Client: The target is a general stress protein from an unclassified Frigoribacterium: MTDTNDIKRISEVLDKGRIGILTTQGSSQHLVSRPLAIVDREFDGKVYFFTPDPSPKVDDVRAHPQVNVAVETGKGYLSLSGKATVVKDAELIDELWTTGAEAWFDQGRDDPTVALLEVDVETAEYWVSNEPKAVTLLKYAKAAITGGHPENIADTGTVRL

The starting minibinder is: SYEVELQMRDDAFNLAQYLWGRVEEEYGDQLSPREKRATAREIVRRVKAALPVALRAYRRAAQ

Co-folded model of the target and the binder:
């Protein structure tokens, strides 16, 4: 049973995050990463990206569905691991359509190169900042001088979904 | 090669979305829907326009 506090923290980061760093397994087993725009929606265990198909990231996902999405904002950090699926369903594409996608795809949501990457999140790790960056920097400076460890910098957790 | 050019096209897509995503994160609450559409269109248009120039340079160097 997923802790409701864990879901709240994940949602807090995603509400502020418009960019996810998607990591896929490329050829020769290398992990590769790139920034993608996260489709803005309520977190329900899935995150979405628009992408051209064909593209190297889509090829990677079809061959190796396990991916990671990292999100960093001023609010915190999130690591989402799970399986990605390439989706070309017209109804879902229409439902999730974004300003960024509209600007790129010349034929709109009917453009044959439009695809969604649907990431079904299996585990999530978060780190949510409890303090403004200036106070955080002071705590790190104090710890460096005293040899201690900064305290109460962030609320952290890992959740399996 | 096809693989390199496919990667260059995808890099342009990723860059365009990243740049718009950064603007939306920092200033989205200050933009009306019309302003968001206009700003996204302009950012993406400029990145897309750079791609043919980059591809021509790549093809010339690969000869």
């Amino acid at each position: 049973m997923t802790d409701t506090n864990d879901i709240k923290r994940i949602s807090e980061v995603l509400d502020k995050g418009r960019i996810g760093i998607l990591t896929t397994q490329g050829s020769s087993q290398h992990l590769v990463s790139r920034p993608l725009a996260i489709v803005d929606r309520e977190f329900d265990g899935k995150v979405y990206f628009f992408t051209p198909d064909p593209s190297p990231k889509v090829d990677d996902v079809r061959a190796h569905p396990q991916v990671n999405v990292a999100v960093e904002t001023g609010k915190g950090y999130l690591s989402l691991s799970g399986k990605a699926t390439v989706v070309k369903d017209a109804e879902l594409i229409d439902e999730l359509w974004t300003t960024g996608a509209e600007a790129w795809f010349d034929q709109g949501r009917d453009d044959p190169t439009v695809a969604l990457l649907e990431v079904d999140v299996e585990t999530a790790e978060y780190w949510v900042s409890n303090e403004p960056k200036a106070v955080t920097l002071l705590k790190y400076a104090k710890a460096a001088i005293t040899g201690g460890h900064p305290e109460n910098i962030a609320d952290t957790g890992t959740v399996r979904l | 090669s096809y693989e390199v050019e496919l990667q260059m096209r995808d890099d342009a897509f990723n860059l365009a979305q990243y740049l718009w995503g950064r603007v939306e994160e920092e200033y989205g609450d200050q933009l009306s829907p019309r302003e968001k559409r206009a700003t996204a269109r302009e950012i993406v248009r400029r990145v897309k326009a750079a791609l043919p120039v980059a591809l021509r340079a790549y093809r010339r160097a690969a000869q």

Consultant: Every structure and every shift in binding discussed here is a prediction, not a measurement.

Client: What comes of changing the binder's glutamine 17 to glutamate? In the first helix, it rests on the target's Gly100 and hydrogen-bonds to its backbone.

Consultant: Predicted binding is improved, making this variant the current lead. Glu17 moves to the target's Leu36 and Ala37, hydrogen-bonding to the Ala37 backbone, and binder Phe13 also reaches Leu36. The carboxylate probably finds a better partner on that strand.

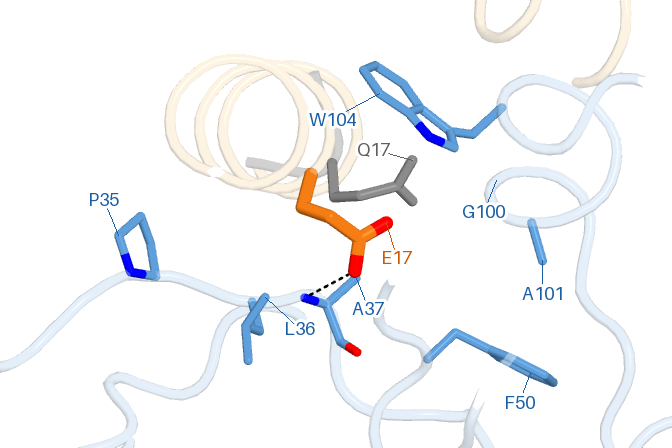
Glutamine 17 to glutamate, with the old side chain gray, the new one orange, and target residues including Leu36, Ala37 and Gly100 blue. Dashes in these pictures mark polar contacts in a single prediction; some don't hold up in repeat predictions, and the text doesn't count them.

Client: And aspartate 10 to glutamine? It lies against the target's Ser55 and Pro56 and forms a salt bridge with Lys57.

Consultant: Predicted binding is sharply reduced. The binder cannot be placed reliably, perhaps because a longer, neutral side chain cannot replace the charge pair.

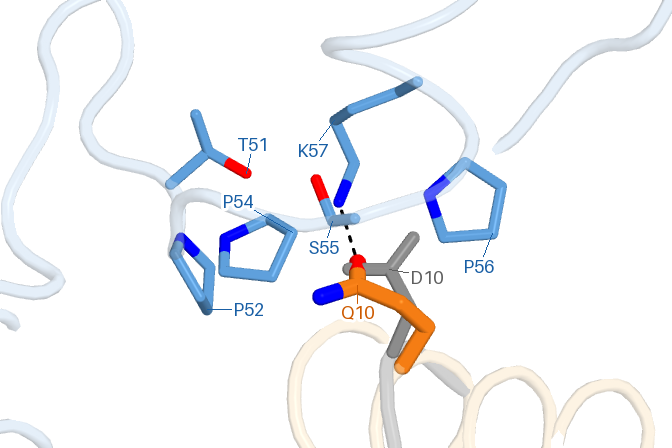
Aspartate 10 to glutamine, beside target Ser55, Pro56 and Lys57.

Client: Binder Glu24 leans on the target's Arg18. What about glutamate 24 to tryptophan?

Consultant: Predicted binding is essentially unchanged, so Glu24 stays. Trp24 also lies against Arg18, suggesting that this contact needs no negative charge. Binder Trp20 meanwhile trades the target's Thr99 for Ala37.

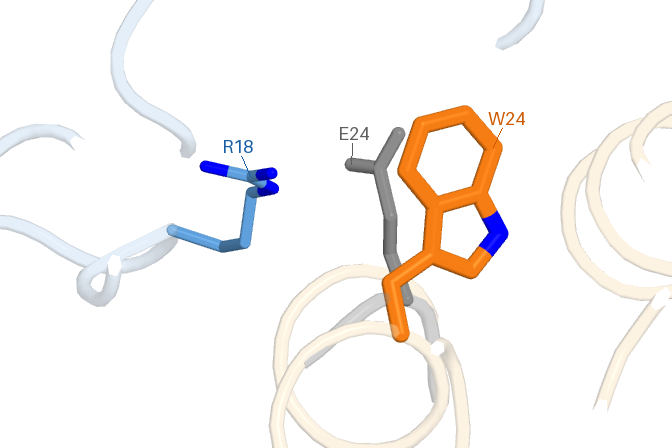
Glutamate 24 to tryptophan, beside target Arg18.

Client: How does glutamate 17 to arginine fare, given that Glu17 meets the target's Leu36 and Ala37?

Consultant: It reduces predicted binding. Arg17 goes back to the target's Gly100, much like the original glutamine, which supports the idea that the strand is the better partner.

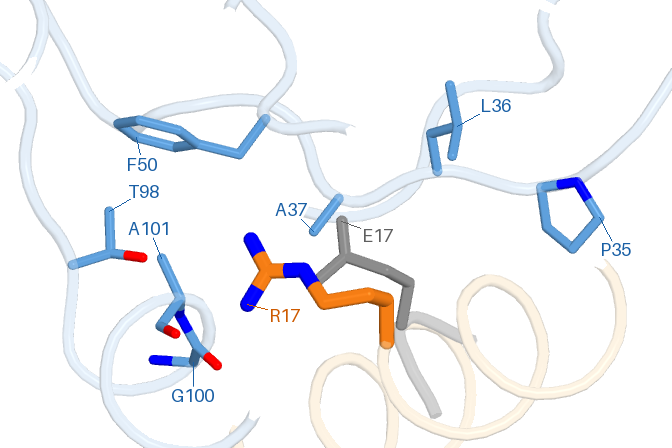
Glutamate 17 to arginine, with target Leu36, Ala37 and Gly100.

Client: In the binder's second helix, Lys48 touches the target's Trp104, hydrogen-bonds to its backbone and pairs with Asp106. What does lysine 48 to arginine do?

Consultant: Predicted binding is reduced. Arg48 keeps the packing and salt bridge but loses the hydrogen bond. Its broader tip may fit this spot less well.

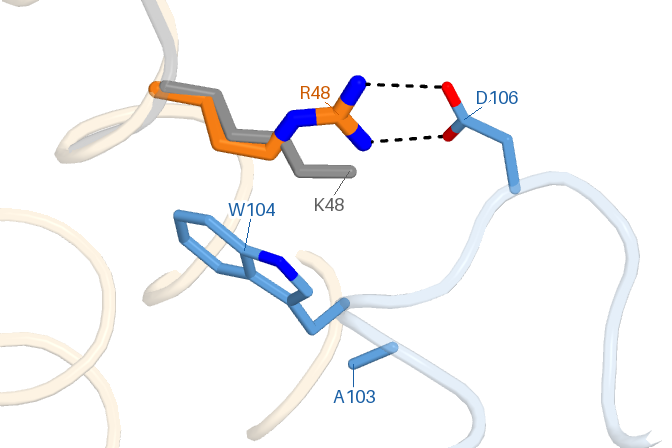
Lysine 48 to arginine, near target Trp104 and Asp106.

Client: Binder Ala16 also sits against the target's Trp104. What about alanine 16 to leucine?

Consultant: This variant has reduced predicted binding. Leu16 touches the same tryptophan and gains no other partner, so the extra bulk may simply crowd it.

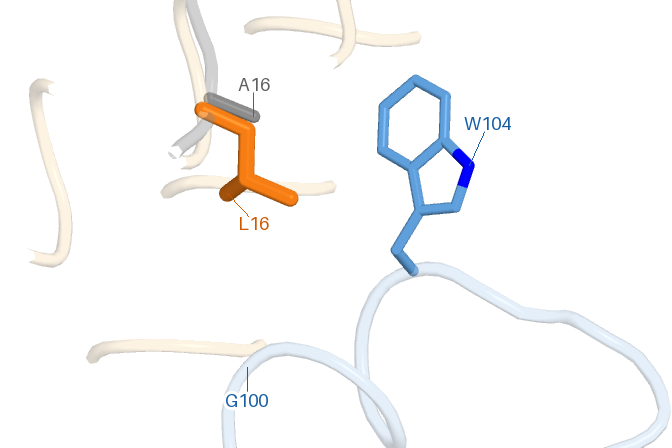
Alanine 16 to leucine, with target Gly100 and Trp104.

Client: Back at the contact with the target's Arg18, what follows from glutamate 24 to alanine?

Consultant: Predicted binding is reduced. Ala24 hardly reaches Arg18, and the target's Thr99 now meets binder Arg37 instead of Trp20. Since tryptophan is tolerated, reach seems to matter more than charge at position 24.

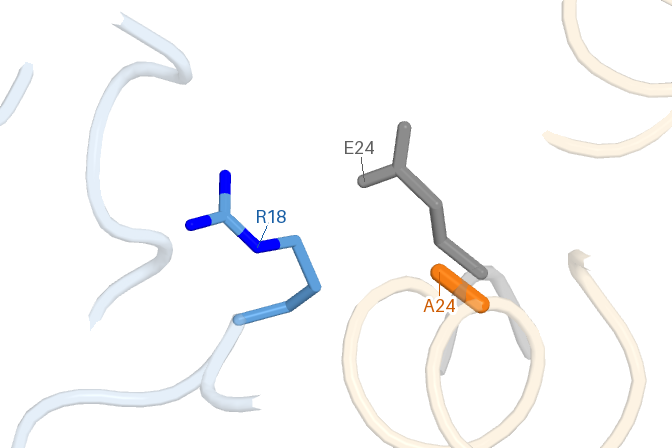
Glutamate 24 to alanine, beside target Arg18.

Client: What about aspartate 10 to glycine, where the binder meets the target's Ser55, Pro56 and Lys57?

Consultant: That greatly reduces predicted binding. Gly10 makes no lasting contact with the target. Losing both packing and salt bridge is the likely cause, and glycine may also loosen the helix.

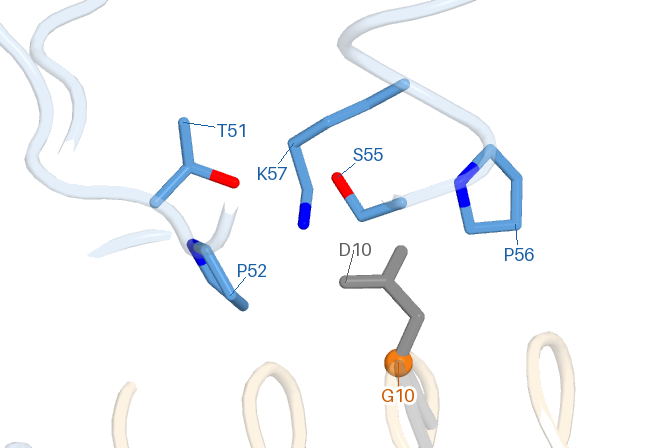
Aspartate 10 to glycine, with target Ser55, Pro56 and Lys57.

Client: Binder Ala12 only grazes the target's Trp104. How does alanine 12 to leucine compare?

Consultant: It leaves predicted binding about unchanged and is not kept. Leu12 still only brushes Trp104, so the position appears peripheral.

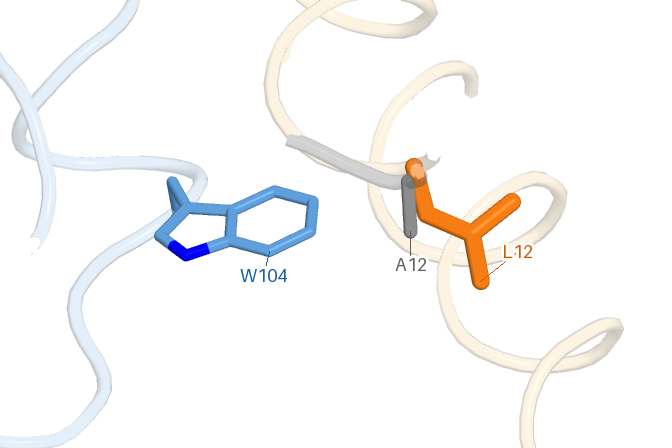
Alanine 12 to leucine, near target Trp104.

Client: And aspartate 10 to asparagine, at the salt bridge with the target's Lys57?

Consultant: Predicted binding is strongly reduced, and no dependable bound arrangement emerges. Asparagine is nearly the size of aspartate but neutral, which points to the charge as the important feature.

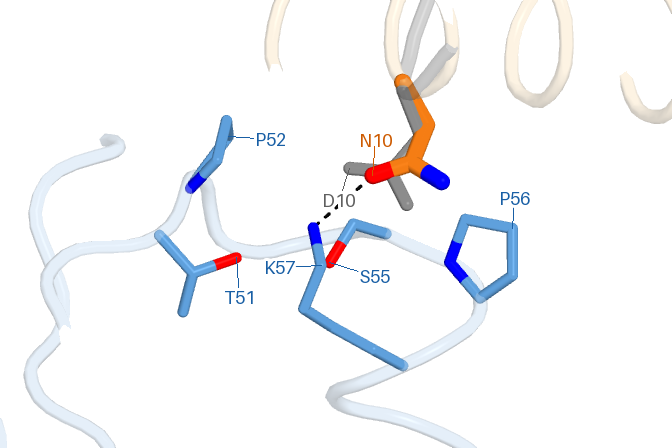
Aspartate 10 to asparagine, beside target Ser55, Pro56 and Lys57.

Client: What happens with lysine 48 to methionine, at the contact with the target's Trp104 and Asp106?

Consultant: The change reduces predicted binding. Met48 stays against Trp104 but makes neither the hydrogen bond nor the salt bridge, and its flexible chain may offer little in return.

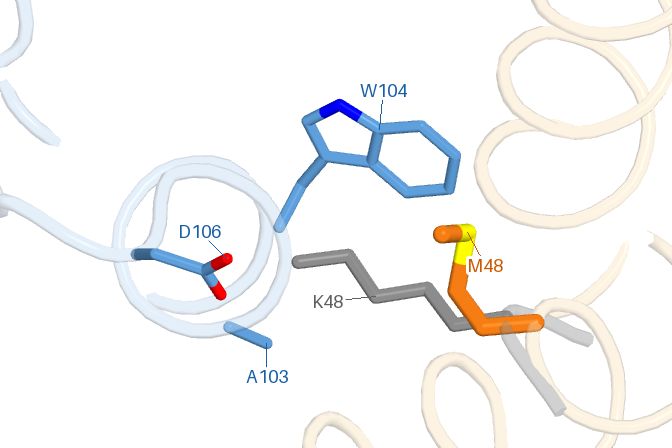
Lysine 48 to methionine, near target Trp104 and Asp106.

Client: Binder Phe13 nestles among the target's Leu36, Phe50, Thr51, Pro52, Trp104 and Phe105. What about phenylalanine 13 to valine?

Consultant: Predicted binding is reduced by a wide margin. The binder's placement becomes uncertain, probably because valine is too small to fill this largely hydrophobic pocket.

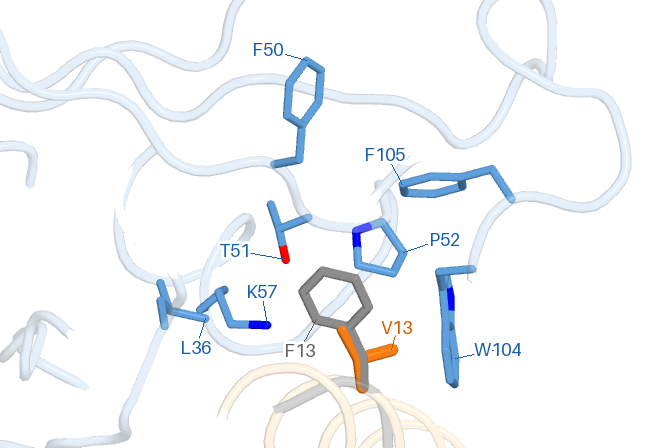
Phenylalanine 13 to valine, among target Leu36, Phe50, Trp104 and Phe105.

Client: And lysine 48 to valine, again replacing the partner of the target's Trp104 and Asp106?

Consultant: Predicted binding is roughly unchanged, and the current lead keeps lysine. Val48 touches only Trp104, so the polar links appear dispensable. The contacts do not explain why valine is tolerated when methionine and arginine are not.

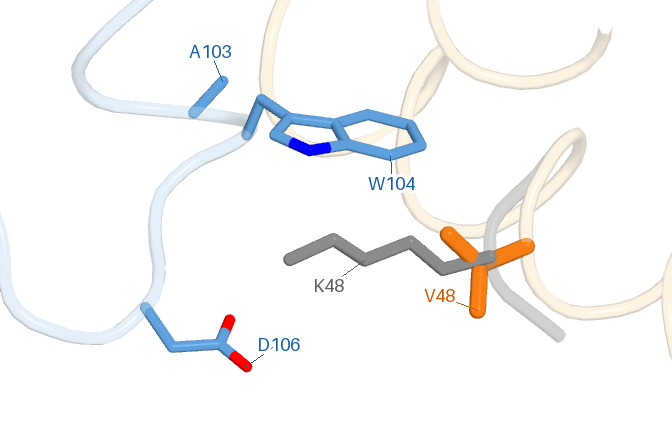
Lysine 48 to valine, near target Trp104 and Asp106.

Client: Binder Asn14 rests on the target's Arg34 and hydrogen-bonds to Lys57. What does asparagine 14 to aspartate give?

Consultant: Greatly reduced predicted binding. Asp14 keeps the Arg34 contact and forms a salt bridge with Lys57, while binder Glu17 loses the target's Leu36. Another acid between the binder's Asp10 and Glu17 may concentrate too much negative charge, outweighing the new bridge.

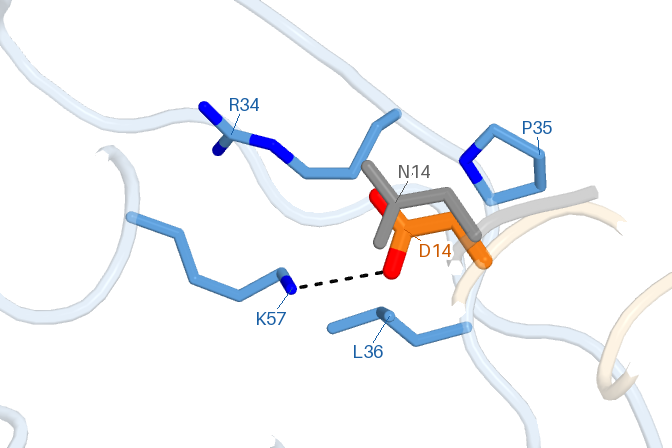
Asparagine 14 to aspartate, with target Arg34, Leu36 and Lys57.

Client: What about phenylalanine 13 to leucine, in the pocket lined by the target's Phe50 and Trp104?

Consultant: Predicted binding is heavily reduced, with no trustworthy placement of the binder. Leucine is hydrophobic and suits helices, so the pocket seems to need the ring's size or flat shape.

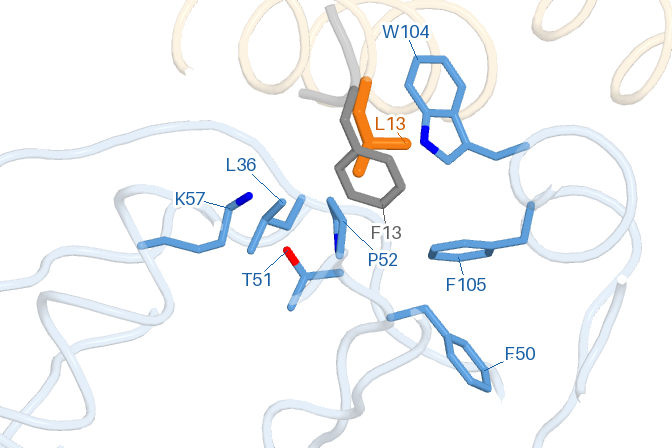
Phenylalanine 13 to leucine, among target Phe50, Trp104 and Phe105.

Client: And phenylalanine 13 to isoleucine, in that same pocket?

Consultant: Here too, predicted binding is much reduced. The complex is too uncertain to read contacts from, but a branched chain presumably cannot match a ring against the target's aromatic residues.

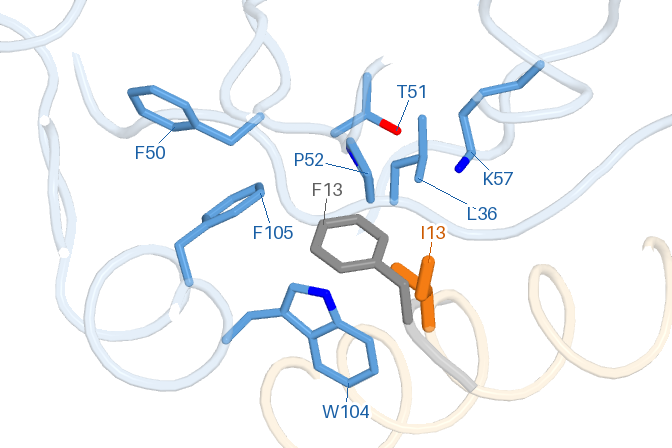
Phenylalanine 13 to isoleucine, among target Phe50, Trp104 and Phe105.

Client: Binder Trp20 lies against the target's Thr99. How does tryptophan 20 to histidine fare?

Consultant: Predicted binding is improved, and this variant, which retains Glu17, becomes the current lead. His20 settles on the target's Gly100 instead. A smaller ring may sit more comfortably where glycine leaves the target's helix backbone exposed.

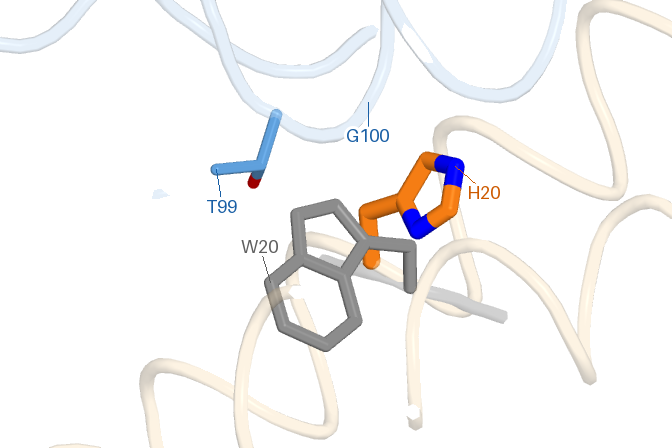
Tryptophan 20 to histidine, beside target Thr99 and Gly100.

Client: What about methionine 8 to isoleucine? This residue in the binder's first helix has no consistent contact with the target.

Consultant: That improves predicted binding, so Ile8 joins Glu17 and His20 in the current lead. Ile8 has no consistent contact either, though binder Val47 now meets the target's Trp104. The helices may settle differently, but the contacts give no direct explanation.

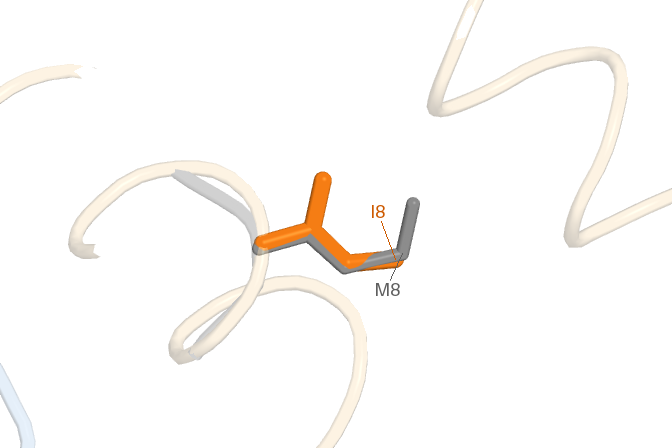
Methionine 8 to isoleucine, with no target residue near enough to show.

Client: With those changes in place, what does phenylalanine 13 to isoleucine do at the target's Phe50 and Trp104 pocket?

Consultant: Predicted binding is again sharply reduced, and the binder has no reliable position. The gains elsewhere apparently cannot make up for the ring.

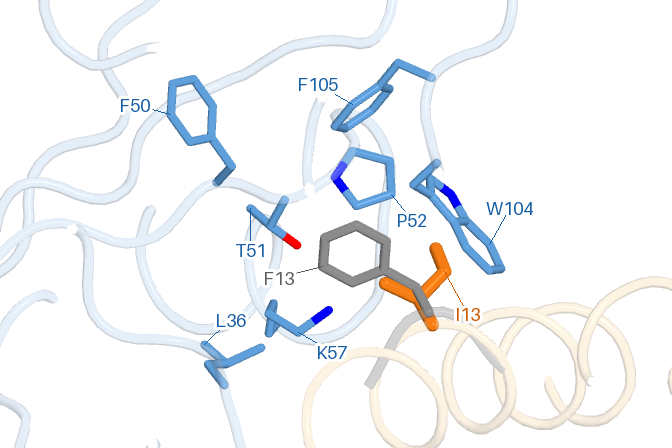
Phenylalanine 13 to isoleucine, with target Leu36, Phe50, Pro52 and Trp104.

Client: Which design comes out best overall?

Consultant: The one combining methionine 8 to isoleucine, glutamine 17 to glutamate and tryptophan 20 to histidine. Its predicted binding is greatly improved over the start, and its interface is modelled with confidence.

Its sequence is: SYEVELQIRDDAFNLAEYLHGRVEEEYGDQLSPREKRATAREIVRRVKAALPVALRAYRRAAQ

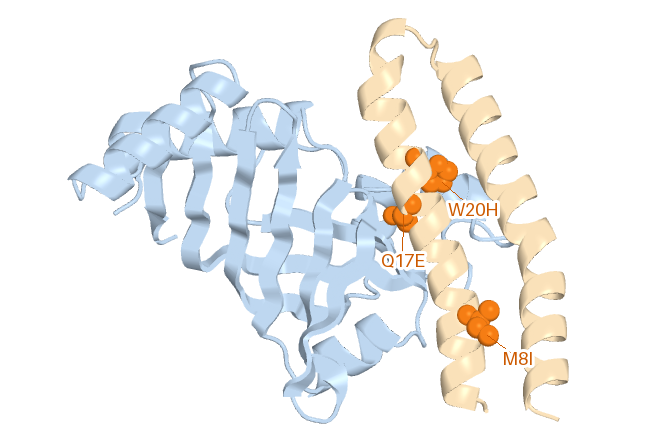
The final complex, with the target pale blue, the binder pale orange, and the changed side chains Ile8, Glu17 and His20 as orange spheres.

Client: So what does this target want from a binder?

Consultant: The predictions favor a first helix that sets Phe13 into the target's pocket around Phe50, Trp104 and Phe105, and offers a charged Asp10 and a neutral Asn14 to the target's Lys57. They also favor glutamate at binder position 17 for the target's Ala37 backbone, histidine at 20 against its Gly100, a small residue at 16 beside its Trp104, and enough length at 24 to reach its Arg18. Isoleucine at 8 seems to help indirectly. On the second helix, Val44, Val47 and Lys48 cover the target's Trp104, with valine about as good at 48.

On the binder, the predictions argue against aliphatic replacements at 13, losing the charge at 10 and adding an acid at 14. Less severely, they disfavor leucine at 16, arginine at 17, alanine at 24, and arginine or methionine at 48.